# Interface mutations in a nanobody against a DUF2314 domain-containing protein

Target, a DUF2314 domain-containing protein from Pseudomonadota: MEKRLATIEEDGWQLDDGEVIGEAHPETFWVPALAERQALQAGQLVKLIFRIVTADEQDREEQHVERMWVVVTGREGDLYSGELDNQPYCTEEMAPGMPLWFEARHVINIHKEGEEE

Starting nanobody: QLQLVESGGGLVQAGGSLRLSCTASGWTYGMGWFRQGPGKEREFVASIGRRGTYTNYADSVKGRFTISRDNAKNTLYLQMNSLKSEDTAVYYCAAGTHVNRRITDPNSKNYYWGKGTRVTVSS

Backbone model:
Amino acid sequence: MEKRLATIEEDGWQLDDGEVIGEAHPETFWVPALAERQALQAGQLVKLIFRIVTADEQDREEQHVERMWVVVTGREGDLYSGELDNQPYCTEEMAPGMPLWFEARHVINIHKEGEEE
Amino acid sequence: QLQLVESGGGLVQAGGSLRLSCTASGWTYGMGWFRQGPGKEREFVASIGRRGTYTNYADSVKGRFTISRDNAKNTLYLQMNSLKSEDTAVYYCAAGTHVNRRITDPNSKNYYWGKGTRVTVSS
């Protein structure tokens, strides 16, 4: 797997920037604090926004947006590595275990393990 | 870089069978087989989606060849039955880099390509 973010042109999908969305829609969209998104560890589960292009039999393209979980597997500088943890609804060509790269700006949720109260 | 390594080629008599394998070094979307006979252009043989939900075959091999894959082993297969002298070629494995593009273009610069395995069908 190449160490780079996916792009629609090269890969047929990309991640949307959650920070940009949160700044544009602060009353309806919230992301975890930057400090949390910059401190991810291997094994943690994060939610990312996938924008995926599909094509029908006439090669007409359609974009689909799916929020999916990703297991963090590592980090190199500002890039995290991870593996997809959901089956997308829009395509069978992506599946759990698919490797990907992402940055803190792409993280829209961090799964919190059960807390003792 | 994704690497693709074909194996299973060899010499076989007409009417015989042979199974080709192609092992990928990592994640692949669609995959396919192509072949290039002596003095001919490379041509499409068969393709398959990652989950095997679609398959496509060249007319010249329909009913004789079967494409399959085992994603746990990152391996693509081509079962070739009822072989003919016309099937003599170097067989190439290809894998796509793009989630929604099927593997059909024998001249694509956007696929990863193996180095090929030679199949010779003797009469």

The site combines a short target helix and the residues following it (I8 to W13), a strand around V53, and a segment running from acidic E92 and E93 to nonpolar M98 and P99. Numbering is sequential along each chain and follows no antibody scheme.

Every structure and binding outcome here is computed, not measured. Each mutant is made from and compared with the template, the best design so far. Mutated positions always belong to the binder.

## 1. H98R

Binder H98 hydrogen-bonds to the backbone of target I8 and G12 and rests against D11 and G12. Where H98R is made, predicted affinity drops sharply. The mutant has no reliable placement on the target, suggesting that a long, flexible arginine cannot reproduce the compact ring's fit, even beside acidic residues.

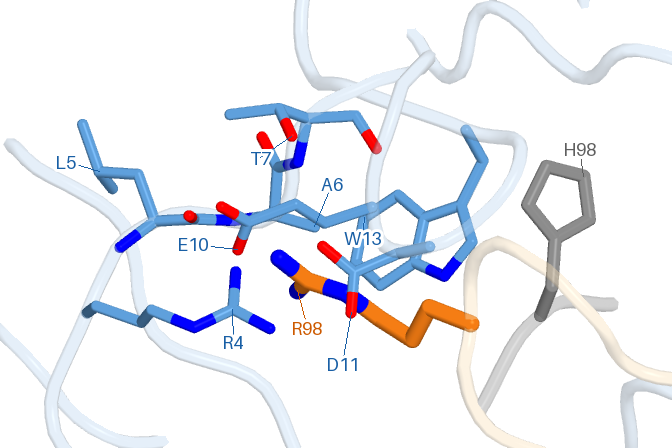
H98R is overlaid on the template's pose near target E10, D11 and W13, with the old side chain gray, the new one orange and target residues blue. Here and below, any dashes link polar atoms that lie close in one sampled model; only those that persist from model to model count as bonds in the text.

## 2. W27N

Binder W27 lies across target M94, A95, G97, M98 and P99. For predicted binding, W27N is highly detrimental. No convincing complex emerges, probably because small, polar asparagine cannot cover this nonpolar patch.

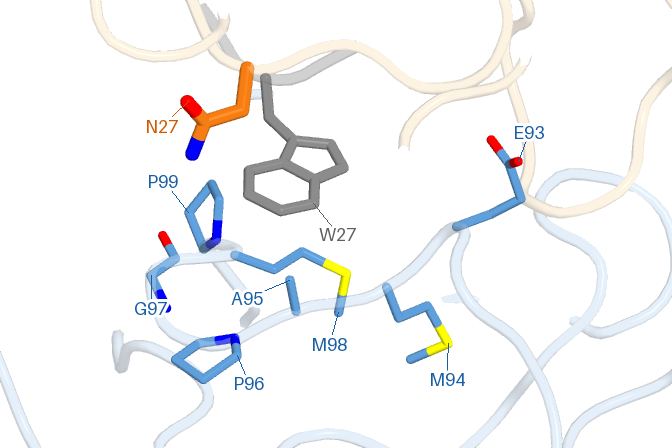
W27N is overlaid on the template's pose beside target E93 to P99.

## 3. T53N and V99R

Binder T53 touches target E92, while binder V99 forms a backbone-to-backbone hydrogen bond with target D11 and nestles against G12, E93 and M94. Binding is modelled for T53N with V99R, and the pair hurts it badly. The binder's position becomes uncertain. Arginine may crowd valine's niche, although neither mutation is tested alone.

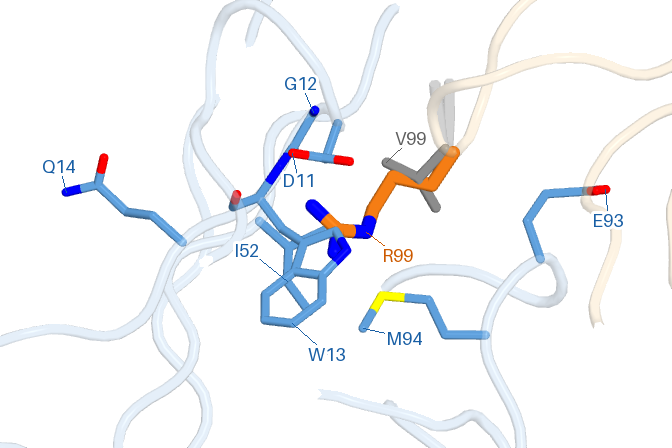
V99R is superimposed on the template's pose among target D11, G12, E93 and M94.

## 4. Y29F and H98R

Binder Y29 hydrogen-bonds to target W13 and touches E93 and M98, while binder H98 bonds to the backbone of target I8 and G12. In prediction, the Y29F/H98R mutant looks like a much worse binder than the template. It cannot be placed confidently. H98R alone does the same, so this says little about Y29F.

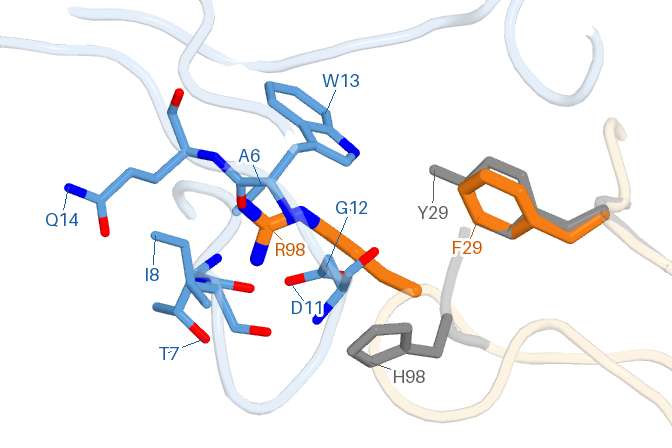
H98R and Y29F are overlaid on the template's pose near target I8, G12 and W13.

## 5. V99W and Y112R

Binder V99 sits against target G12, E93 and M94, whereas binder Y112 only grazes target E2. Relative to the template, V99W with Y112R makes a far poorer predicted binder. No dependable binding mode is found. Tryptophan's bulk is a plausible cause, but Y112R may contribute.

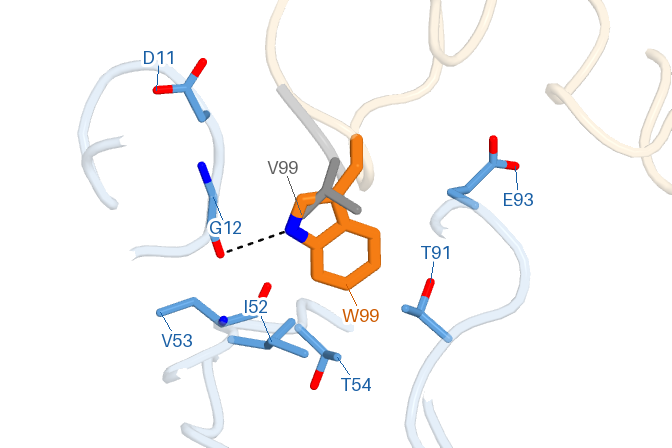
V99W is shown with target D11, G12, V53 and E93.

## 6. W27F and Y29F

Binder W27 covers the target's nonpolar patch around M98, and binder Y29 hydrogen-bonds to target W13. Against the template, the W27F/Y29F mutant loses heavily on predicted affinity. The complex is poorly defined although both positions stay aromatic, perhaps because phenylalanine covers less surface than tryptophan. The starting design remains the template.

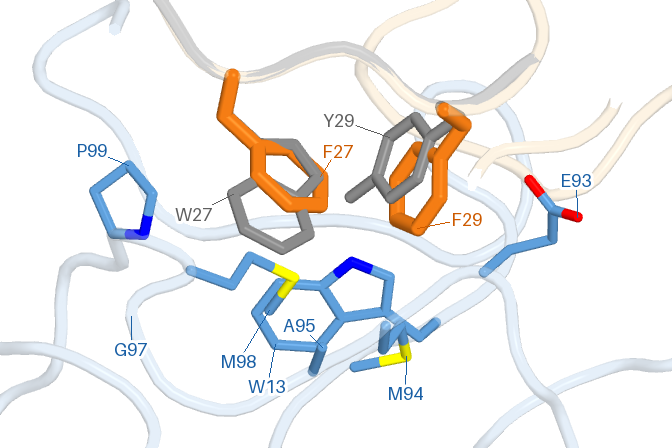
W27F and Y29F are laid onto the template's pose beside target W13, M98 and P99.

## 7. G49M

Binder G49 makes only marginal contact with target E93. Where G49M is made, predicted affinity climbs, and the mutant becomes the template. M49 presses against target E93, and binder R51 gains a backbone hydrogen bond to the same residue. Meanwhile, binder Y29 loses contact with target E93, and binder T53 with target E92. Methionine likely fills space that glycine leaves empty.

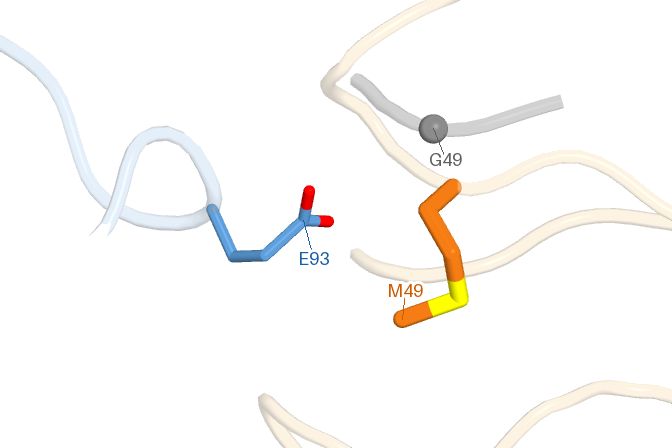
G49M is shown beside target E93.

## 8. R50Y and Y54R

Binder R50 contacts target E93 and forms a backbone hydrogen bond with it, while binder Y54 has no consistent partner. For predicted binding, R50Y with Y54R is beneficial, and both are carried forward. Y50 keeps the existing interactions and also reaches target A95, and R54 forms a salt bridge with target E57. The added packing, the charge pairing or both could explain the gain.

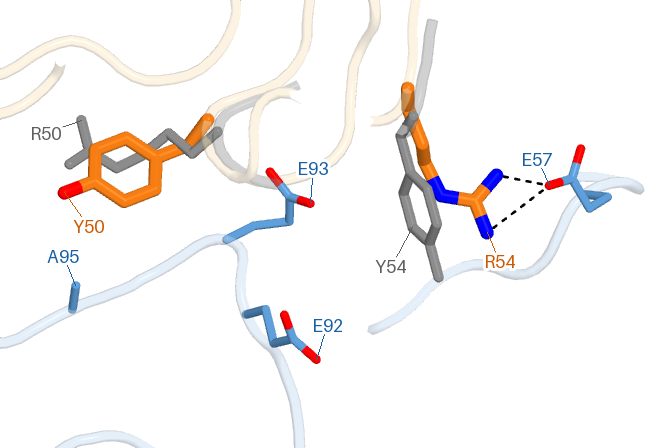
R50Y and Y54R are shown with target E57, E92, E93 and A95.

## 9. W27I and V99Q

Binder W27 now covers target A95, G97, M98 and P99, and binder V99 still meets target D11, G12, E93 and M94. When binding is computed for W27I with V99Q, the pair hurts it severely. No trustworthy arrangement results. Losing the broad ring, or putting a polar amide in valine's place, may disrupt the packing.

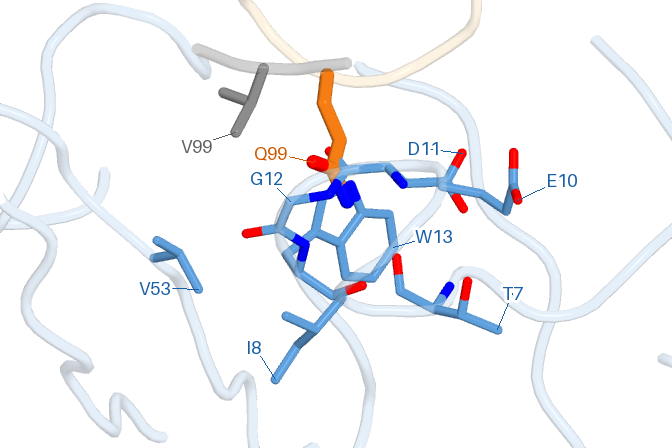
V99Q is overlaid on the template's pose near target D11, G12 and W13.

## 10. M49Y

Binder M49 leans on target E93. The M49Y mutant is predicted to be a much worse binder than the template. Y49 still touches that glutamate, so the contacts do not explain the loss. A rigid ring may fit less comfortably than flexible methionine.

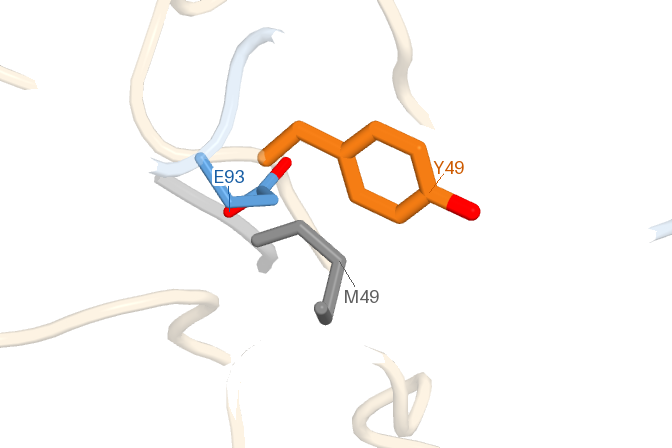
M49Y is shown beside target E93.

## 11. H98Y and N100L

Binder H98 hydrogen-bonds to the backbone of target G12. Binder N100 does likewise with target V53 and touches T54 and A55. Relative to the template, H98Y with N100L makes a far poorer predicted binder. Y98 still lies against target D11 and G12, and L100 against target V53 and T54, but both hydrogen bonds disappear. Packing alone apparently cannot compensate.

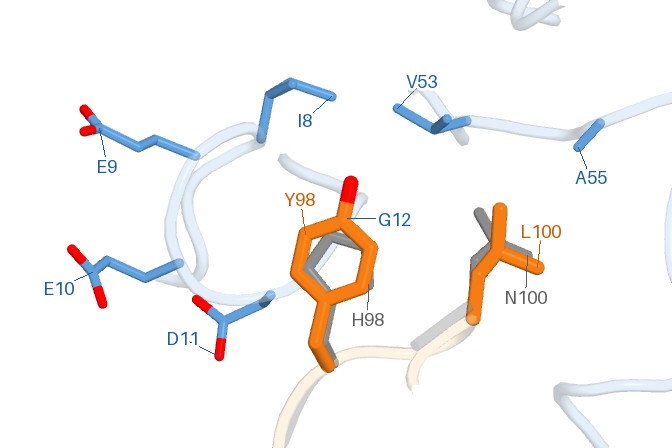
H98Y and N100L are shown with target D11, G12, V53 and A55.

## 12. R54G and T97I

Binder R54 pairs with target E57, and binder T97 brushes target E10 and D11. Against the template, the R54G/T97I mutant loses substantially on computed affinity. G54 gives up the salt bridge, and I97 only skims target R4, E10 and D11. The lost charge pair, glycine's flexibility or a nonpolar group beside charged residues could each be responsible.

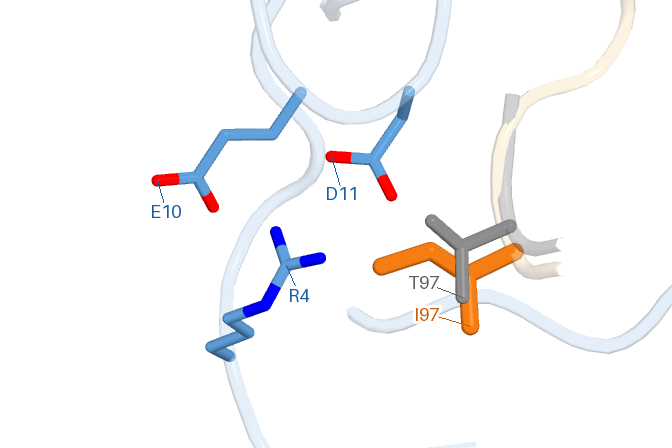
T97I is shown near target R4, E10 and D11.

## 13. N100I and R101K

Binder N100 and R101 hydrogen-bond to the backbone of target V53 and E9, respectively. Where N100I and R101K are made, predicted affinity is roughly preserved, and the template is unchanged. Both bonds vanish and K101 scarcely reaches target E9, but I100 contacts target V53, T54 and E61, and binder H98 gains contact with target E10. New packing may offset the losses. This tolerance hints that H98Y is the costlier change in mutant 11.

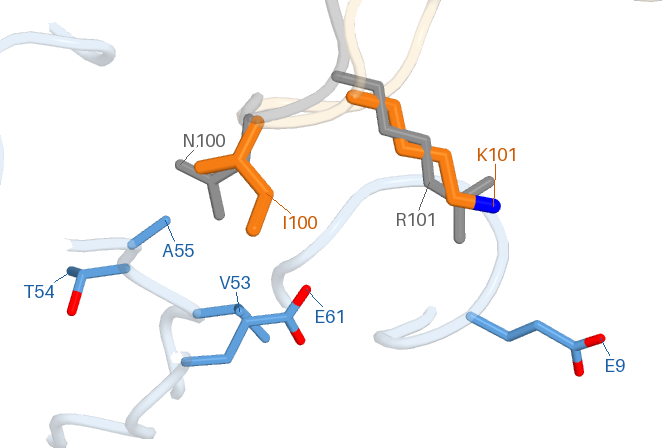
N100I and R101K are shown with target E9, V53, T54 and E61.

## 14. Y29W and V99H

Binder Y29 bonds to target W13 and touches M98, while binder V99 sits against target G12, E93 and M94. For predicted binding, Y29W with V99H is strongly detrimental. The mutant finds no well-defined position, possibly because one or both larger side chains crowd the interface.

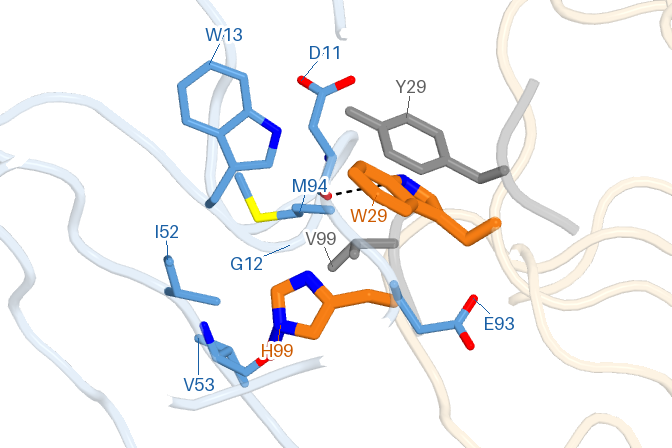
V99H and Y29W are shown among target G12, W13, E93 and M94.

## 15. Y29F and R51S

Binder Y29 hydrogen-bonds to target W13 and contacts M98. Binder R51 lies against target E92, forming a salt bridge with it and a backbone hydrogen bond with E93. Binding is modelled for Y29F with R51S, and the pair helps it, so both join the template.

F29 keeps its contact with target M98 but loses the bond to W13. S51 gives up the salt bridge, retains the other interactions and adds a hydrogen bond to target E93. A short hydroxyl-bearing side chain may suit this loop better than a mobile arginine, although the two mutations' contributions are not separated.

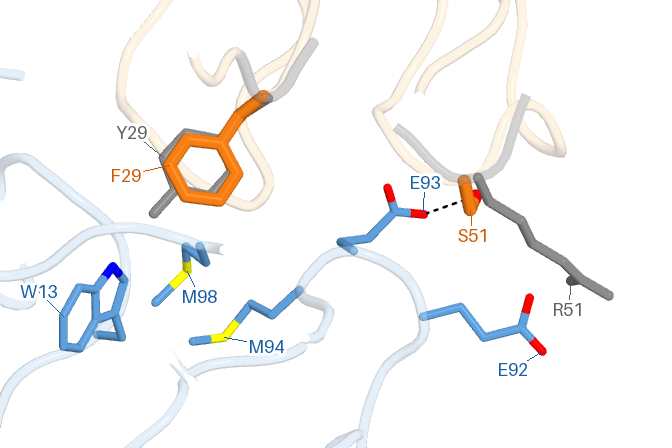
Y29F and R51S are shown with target W13, E92, E93 and M98.

## 16. W27F and V99N

Binder W27 spans target A95, G97, M98 and P99, and binder V99 contacts target D11, G12, E93 and M94. In prediction, the W27F/V99N mutant looks like a far worse binder than the template. No credible complex forms. Asparagine is close to valine in size, so polarity or shape may matter there, but the smaller ring at position 27 could also account for the loss.

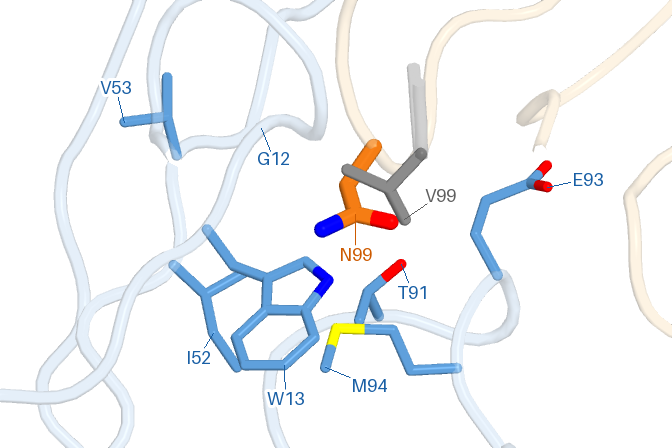
V99N is shown among target G12, W13, E93 and M94.

## The resulting design and the target's preferences

The best design is mutant 15, carrying Y29F, G49M, R50Y, R51S and Y54R. It is predicted to bind far better than the start, with a confidently modelled interface.

Its sequence: QLQLVESGGGLVQAGGSLRLSCTASGWTFGMGWFRQGPGKEREFVASIMYSGTRTNYADSVKGRFTISRDNAKNTLYLQMNSLKSEDTAVYYCAAGTHVNRRITDPNSKNYYWGKGTRVTVSS

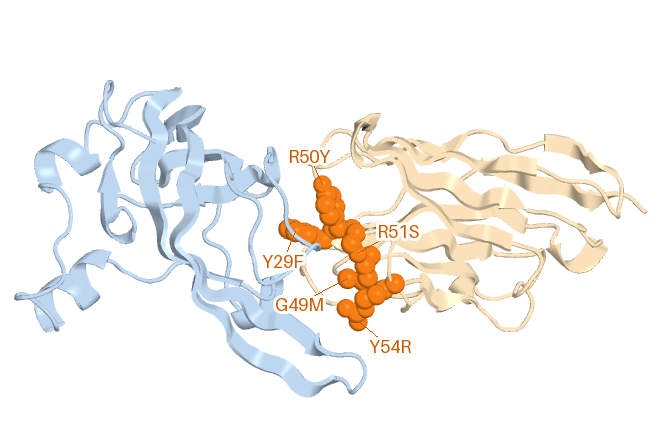
The whole complex is shown with the target pale blue, the binder pale orange and side chains that differ from the start as orange spheres.

The predictions favor a broad tryptophan at binder position 27 over the target's A95 to P99 patch, a histidine at 98 bonded to the target's G12 backbone, and a compact valine at 99 against target G12, E93 and M94. Every mutant altering one of these fares much worse, although V99 is never changed alone.

Around target E92 and E93, they favor flexible methionine at binder position 49, tyrosine at 50 and a small hydrogen-bonding serine at 51. Y50 is supported only together with R54, whose salt bridge is not among the final contacts, and S51 only together with F29. Phenylalanine suffices at binder position 29 in that setting, and positions 100 and 101 tolerate the isoleucine and lysine pair.

The predictions argue against shrinking binder W27, replacing H98 with a larger residue, putting bulky or polar groups at 99, or placing tyrosine at 49. Although the site is acidic, close fit appears to matter more than added positive charge.